Designing a nanobody against thiamine diphosphokinase

The target is thiamine diphosphokinase from Desulfobacterales, or possibly one domain of it: MRSIIFANGQMRILPSSIKPIEKNDIIIAADGGLRFCRKFNIIPNLIVGDLDSIDQTQLSEMEDKGVEIIKHPVRKDETDLELSLKVALDKGVSEIIILGALGARWDMTFSNALILAADYLKNMHVRLIDDYQEIICIKNNKKFFLKNHAGFMLSILPISGIAEGITMRGMEYELVNENLPMGSTRGLSNVIIDNDAFIQVNRGKLLVIINTKN

The starting nanobody, numbered sequentially like the target rather than by an antibody scheme: DVQLVESGGGLVQPGGSLRLSCAASGRTSDILNTGWFRQAPGKAREFVVAINANGGTRDAVSLEGRFTISRDNAKNTVYLQINSLRPEDTAVYYCASILEYSSLSISEPEFYEYWGQGTLVTVSS

All structures here are models, and all effects on binding are predicted from them rather than measured.

The first variant changes the binder's G to L at position 56, in CDR2, and Y to V at position 101, in CDR3. G56 grazes target residues 92 to 94, while Y101 lies against target N123, M124, H125 and F144 and pairs backbones with F145. Is the variant predicted to hold the target more tightly?

Result: Seemingly not; its grip loosens greatly. No reliable binding arrangement emerges. Valine may be too small to replace the ring, but leucine could also be responsible.

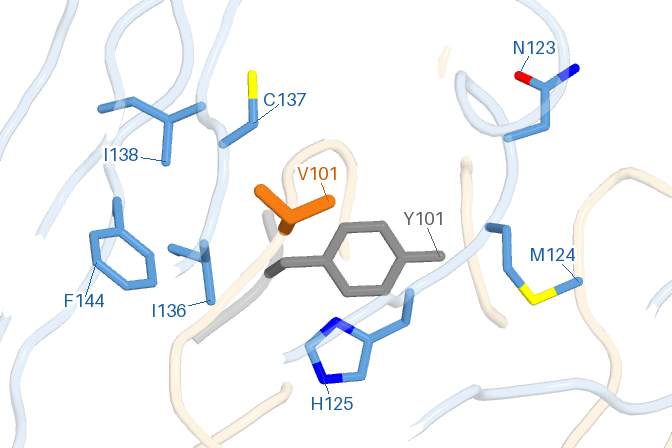
Y to V at position 101 near target N123, H125 and F144, with the old side chain gray, the new one orange and target residues blue. Dashes in these pictures mark polar contacts in a single prediction; the text follows the consensus of the predictions, so the two can differ.

Take L to G at position 104 in CDR3. The leucine rests on target K147, and its backbone hydrogen-bonds to H125. Is predicted affinity enhanced over the starting design?

Result: Yes, enhanced, and this becomes the current lead. Glycine keeps the H125 bond, and the backbone of binder Y112 gains one to target K147. The loop may settle more easily with glycine's flexibility.

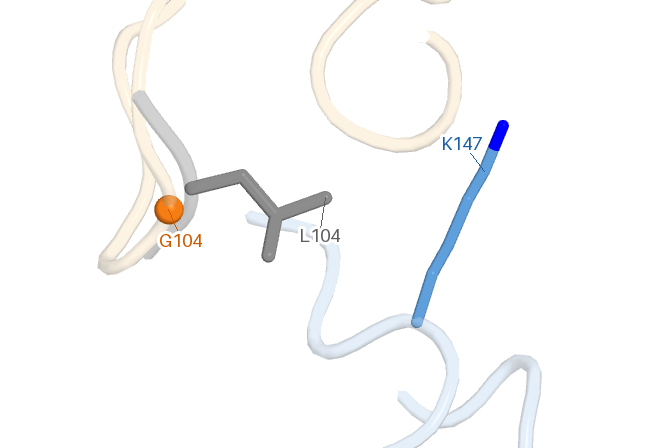
L to G at position 104, beside target K147.

Now combine R to K at position 58 in CDR2 with G back to L at position 104. R58 contacts target M1 and R2 and forms salt bridges with E22 and E95; G104 bonds to H125. Does the pair hurt or help predicted binding?

Result: It hurts badly. Lysine keeps the E22 bridge but loses E95, and leucine touches K147 without the H125 bond. Arginine's broader charged group may span the acids better, but this variant also undoes the previous gain.

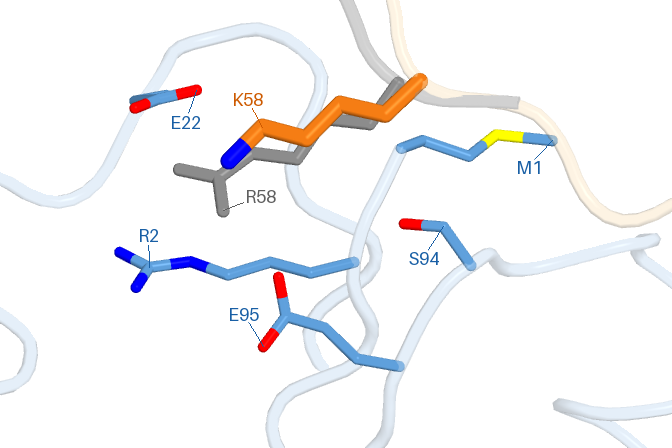
R to K at position 58, with target M1, R2, E22 and E95.

Consider S to T at position 103 in CDR3. The serine touches target F144 and hydrogen-bonds to H149. Does the modelled variant gain or lose affinity?

Result: Neither; affinity is conserved, and the lead stays. Threonine exchanges those contacts for one with target I210, apparently an even trade.

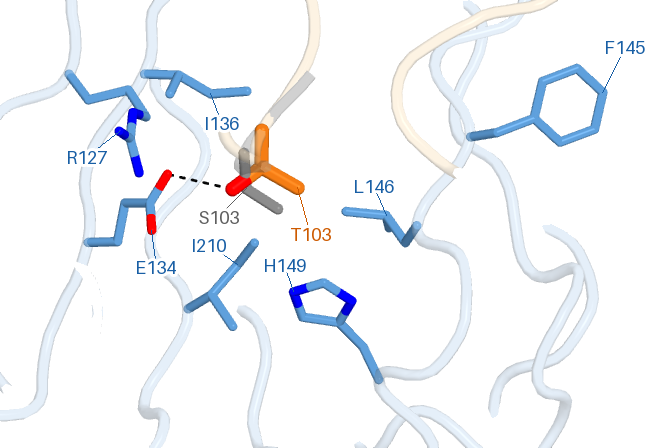
S to T at position 103, among target R127, H149 and I210.

Within CDR3, change L to S at position 99 and S to R at position 105. The L99 backbone bonds to target K142, and S105 only brushes E95, H125 and R127. Is a tighter hold expected?

Result: Seemingly not; the hold is far weaker, with no dependable placement on the target. Arginine might be repelled by target R127, or losing leucine might unsettle the loop.

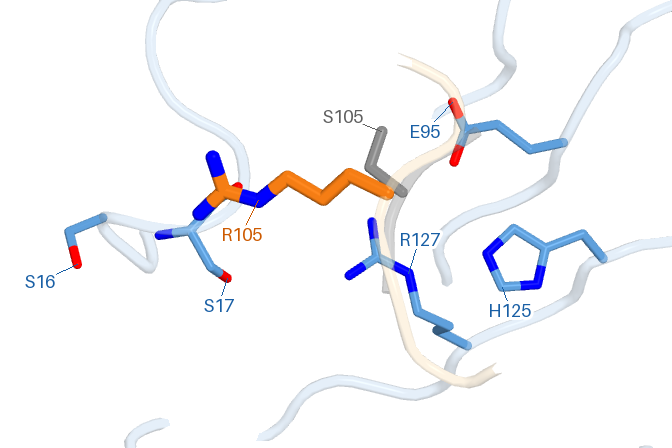
S to R at position 105, near target E95, H125 and R127.

Try I to K at position 106 in CDR3, where isoleucine leans on target E95. Is computed affinity enhanced over the current lead?

Result: No, sharply diminished, and the binder's position becomes uncertain. Although lysine could in principle pair with glutamate, this spot seems to prefer a branched, nonpolar side chain.

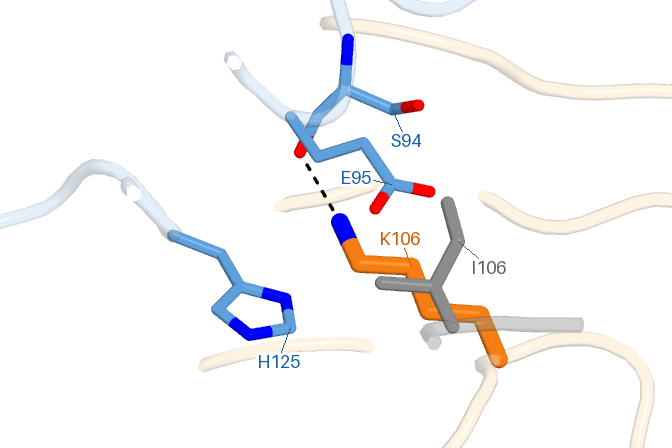
I to K at position 106, near target S94, E95 and H125.

Change G to S at position 104, where the glycine backbone bonds to target H125. Does this hurt or help in the model?

Result: It hurts. Serine makes only glancing contact with H125 and K147. The backbone of binder E110 gains a bond to K147, but that apparently does not make up for the lost H125 bond.

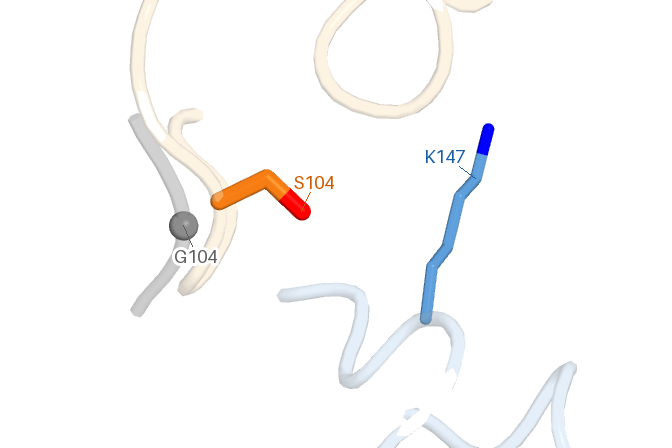
G to S at position 104, beside target K147.

Pair L to F at position 32 in CDR1 with S to N at position 105. L32 sits against target N123, and S105 lies loosely near E95, H125 and R127. Is affinity predicted to rise or fall?

Result: It falls steeply, and no convincing complex forms. Both replacements are larger, so crowding is plausible at either site.

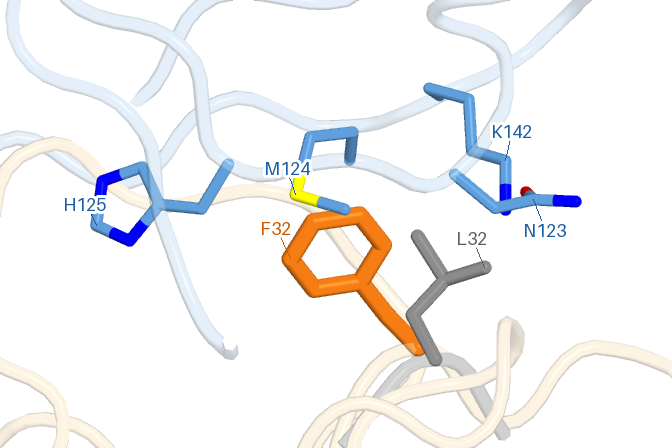
L to F at position 32, near target N123, M124, H125 and K142.

What about G to A at position 104, adding just a methyl group where the backbone bonds to target H125? Does the modelled grip tighten?

Result: Seemingly not; it loosens greatly. Alanine touches K147, but its own H125 bond disappears, as does the bond from binder Y112 to K147. Binder S102 and S103 pick up bonds to H125 and K147, suggesting a less favorable loop arrangement.

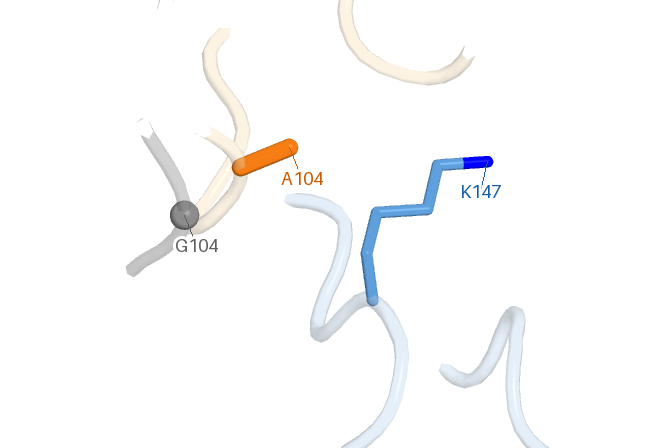
G to A at position 104, beside target K147.

Combine G to Y at position 104 with I to V at position 106. Glycine supplies the backbone bond to target H125, and isoleucine contacts E95. Is predicted affinity enhanced?

Result: Yes, enhanced, and both edits enter the current lead. Tyrosine keeps the H125 bond, lies against K147 and H149, and hydrogen-bonds to the K147 backbone. Valine stays against E95 and adds a backbone bond to it, while binder E110 gains one to K147. Tyrosine's long, polar-tipped ring may reach partners that leucine, serine and alanine cannot, though valine may share the credit.

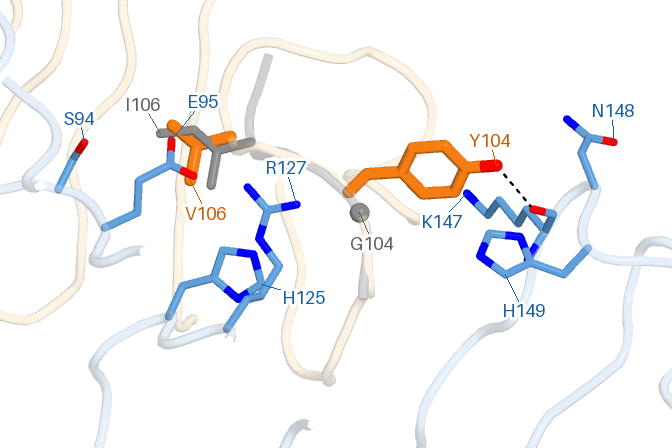
G to Y at position 104 and I to V at position 106, with target E95, H125, K147 and H149.

Change Y to L at position 101 and S to T at position 103. In the current lead, Y101 nestles against target I138, K142, K143 and F144, while S103 touches F144 and bonds to R127 and H149. Does the pair hurt or help computed binding?

Result: It hurts. Threonine preserves serine's contacts. Leucine retains the backbone pairing with target K143 and F145, but its side chain rests only on I136. Since the threonine edit was neutral earlier, losing the broad ring is the likelier cause.

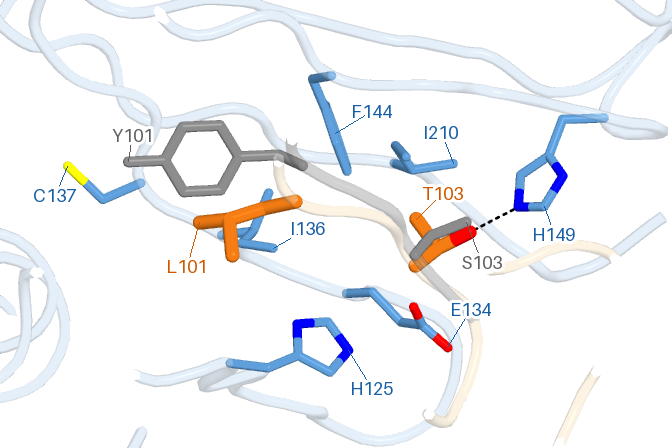
Y to L at position 101 and S to T at position 103, near target I136, F144 and H149.

Take S to D at position 103 and Y to D at position 112, both in CDR3. S103 bonds to target R127 and H149, and the Y112 backbone to K147. Does the variant gain or lose predicted affinity?

Result: It loses a great deal, and the model cannot place it reliably. A charge may be costly beside target F144, or Y112's ring may support the loop.

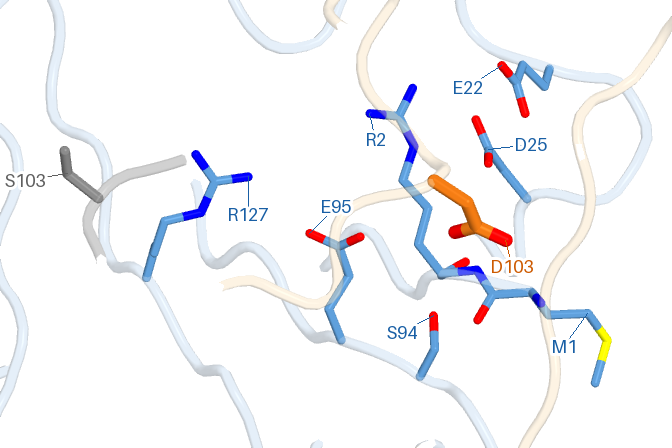
S to D at position 103, overlaid on the lead's pose, with target residues including E95 and R127.

Try E to Y at position 100 in CDR3 with Y to L at position 101. E100 contacts target K143 and F145 and bonds to the K143 backbone; Y101 covers I138 and residues 142 to 144. Is the hold expected to be tighter?

Result: Seemingly not; it is much looser. Y100 keeps the packing but drops the hydrogen bond, and binder L99 loses its bond to K142. L101 touches I136, I138 and F144 but leaves the lysines. A ring one position earlier apparently cannot stand in for Y101.

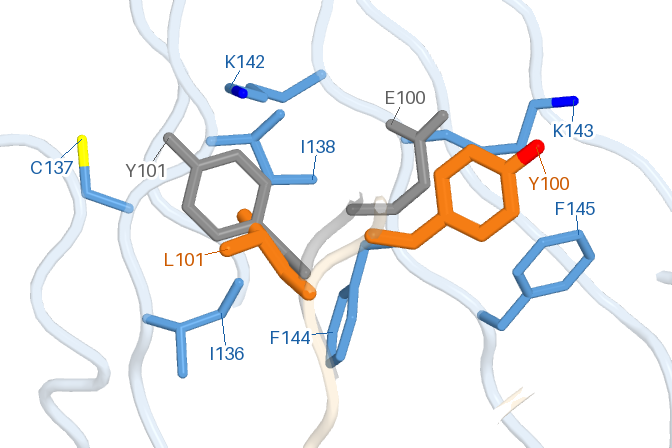
E to Y at position 100 and Y to L at position 101, with target I138, K143, F144 and F145.

Combine T to D at position 57 in CDR2 with Y to F at position 112. T57 pairs backbones with target M1, and the Y112 backbone bonds to K147. Is modelled affinity enhanced?

Result: No, greatly diminished. The binder shifts, and neither new residue keeps a stable contact. Binder N52 loses its bond to S94, and R58 comes away from M1 and R2. The CDR2 side seems disrupted, though either edit could start the movement.

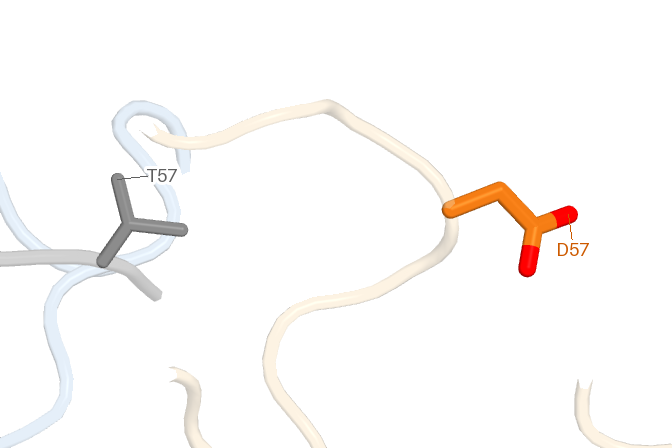
T to D at position 57, with the old binder overlaid on the new pose and no target residue near enough to draw.

Consider N to H at position 54 in CDR2, where asparagine skims target K122, N123 and M124. Does it hurt or help predicted binding?

Result: Neither, so the lead stays. Histidine bonds to the K122 backbone and rests on M124. These added contacts bring no clear benefit, for reasons the model does not reveal.

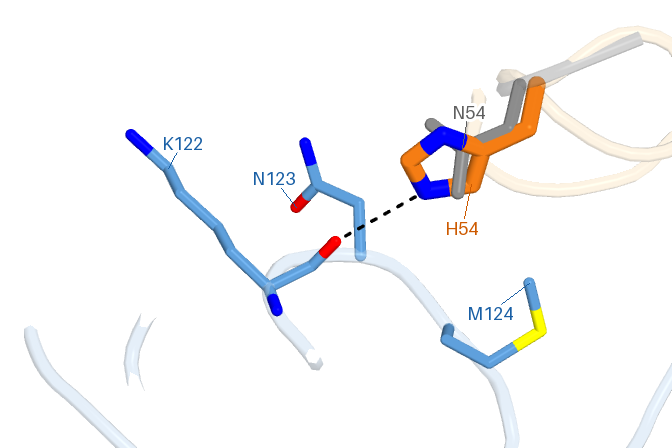
N to H at position 54, near target K122, N123 and M124.

Change N to L at position 52 in CDR2. The asparagine hydrogen-bonds to the backbone of target V93 and S94. Does computed affinity rise or fall?

Result: It falls sharply, leaving no trustworthy binding arrangement. Leucine is similar in size but its side chain cannot hydrogen-bond, so the amide probably anchors this loop.

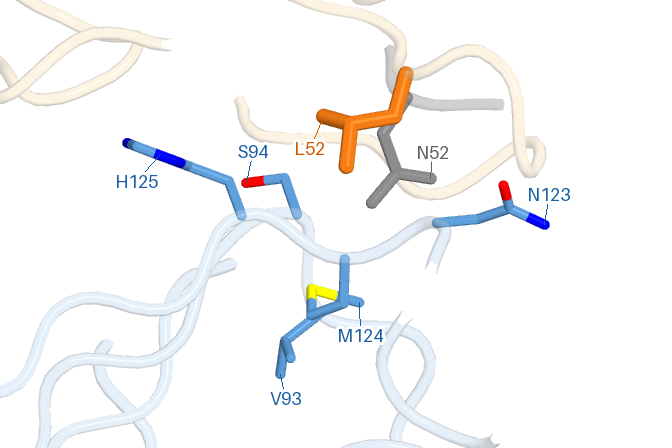
N to L at position 52, near target V93 and S94.

Pair E to G at position 100 with S to T at position 103. E100 contacts target K143 and F145, while S103 engages R127, F144 and H149. Is the variant predicted to hold on more tightly?

Result: Seemingly yes, and both edits join the current lead. Glycine makes little contact, and binder L99 loses its K142 bond, but Y101 gains a bond to the target K139 backbone. Threonine keeps serine's contacts and adds packing against E134 and H149. Glycine may let the loop seat these neighbors better, though neither edit is tested alone on this lead.

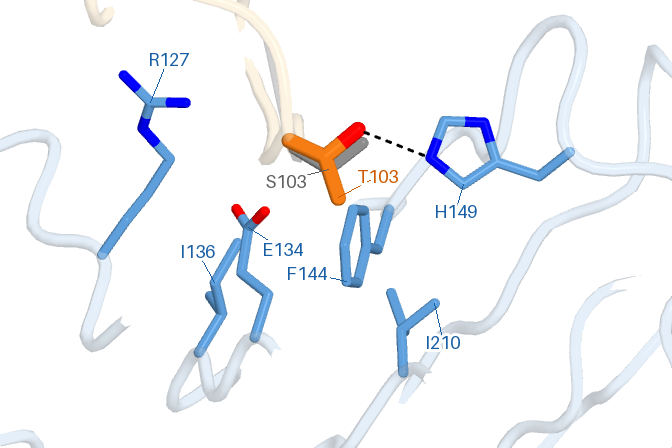
S to T at position 103, among target R127, E134, F144 and H149.

Take S to D at position 29 in CDR1 and T to I at position 57. S29 has no lasting target contact, and T57 pairs backbones with target M1. Is predicted affinity enhanced?

Result: No, comparable, and neither edit is kept. D29 stays clear of the target, and isoleucine preserves the M1 pairing, perhaps because it is branched like threonine.

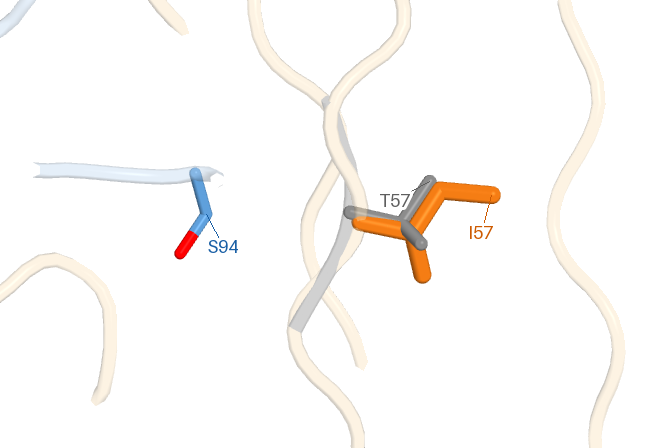
T to I at position 57, near target S94.

The best design overall is predicted to bind far better than the start. It carries E to G at position 100, S to T at 103, L to Y at 104 and I to V at 106.

Its sequence: DVQLVESGGGLVQPGGSLRLSCAASGRTSDILNTGWFRQAPGKAREFVVAINANGGTRDAVSLEGRFTISRDNAKNTVYLQINSLRPEDTAVYYCASILGYSTYSVSEPEFYEYWGQGTLVTVSS

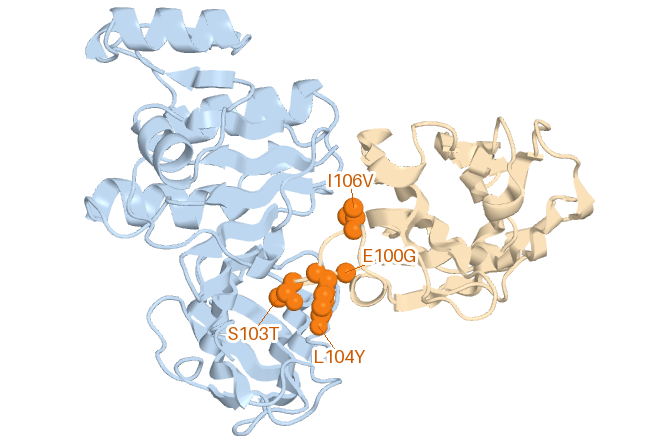
The final complex, with the target pale blue, the binder pale orange and side chains that differ from the start as orange spheres.

The predictions favor a CDR3 that combines backbone hydrogen bonds with well-placed rings. Tyrosine suits binder position 101, against target I138, K142 and F144. Position 103 takes a small hydroxyl side chain near target H149, with threonine and glycine at 100 favored as a pair. At 104, glycine does better than leucine, serine or alanine, while tyrosine reaching target K147 and H149 does better still when accompanied by valine at 106. That position favors a branched, nonpolar side chain against target E95.

In CDR2, the models favor keeping the N52 amide for the target's V93 and S94 backbone, R58 for E22 and E95, and a residue at 57 that preserves backbone pairing with M1. Binder positions 29 and 54 tolerate the edits tried.

The clearest edits to avoid, by these predictions, are leucine at 52, lysine at 106, and alanine or serine at 104. Smaller side chains at 101, larger ones at 105 and aspartate at 57, 103 or 112 also look risky, although each appears only alongside another edit.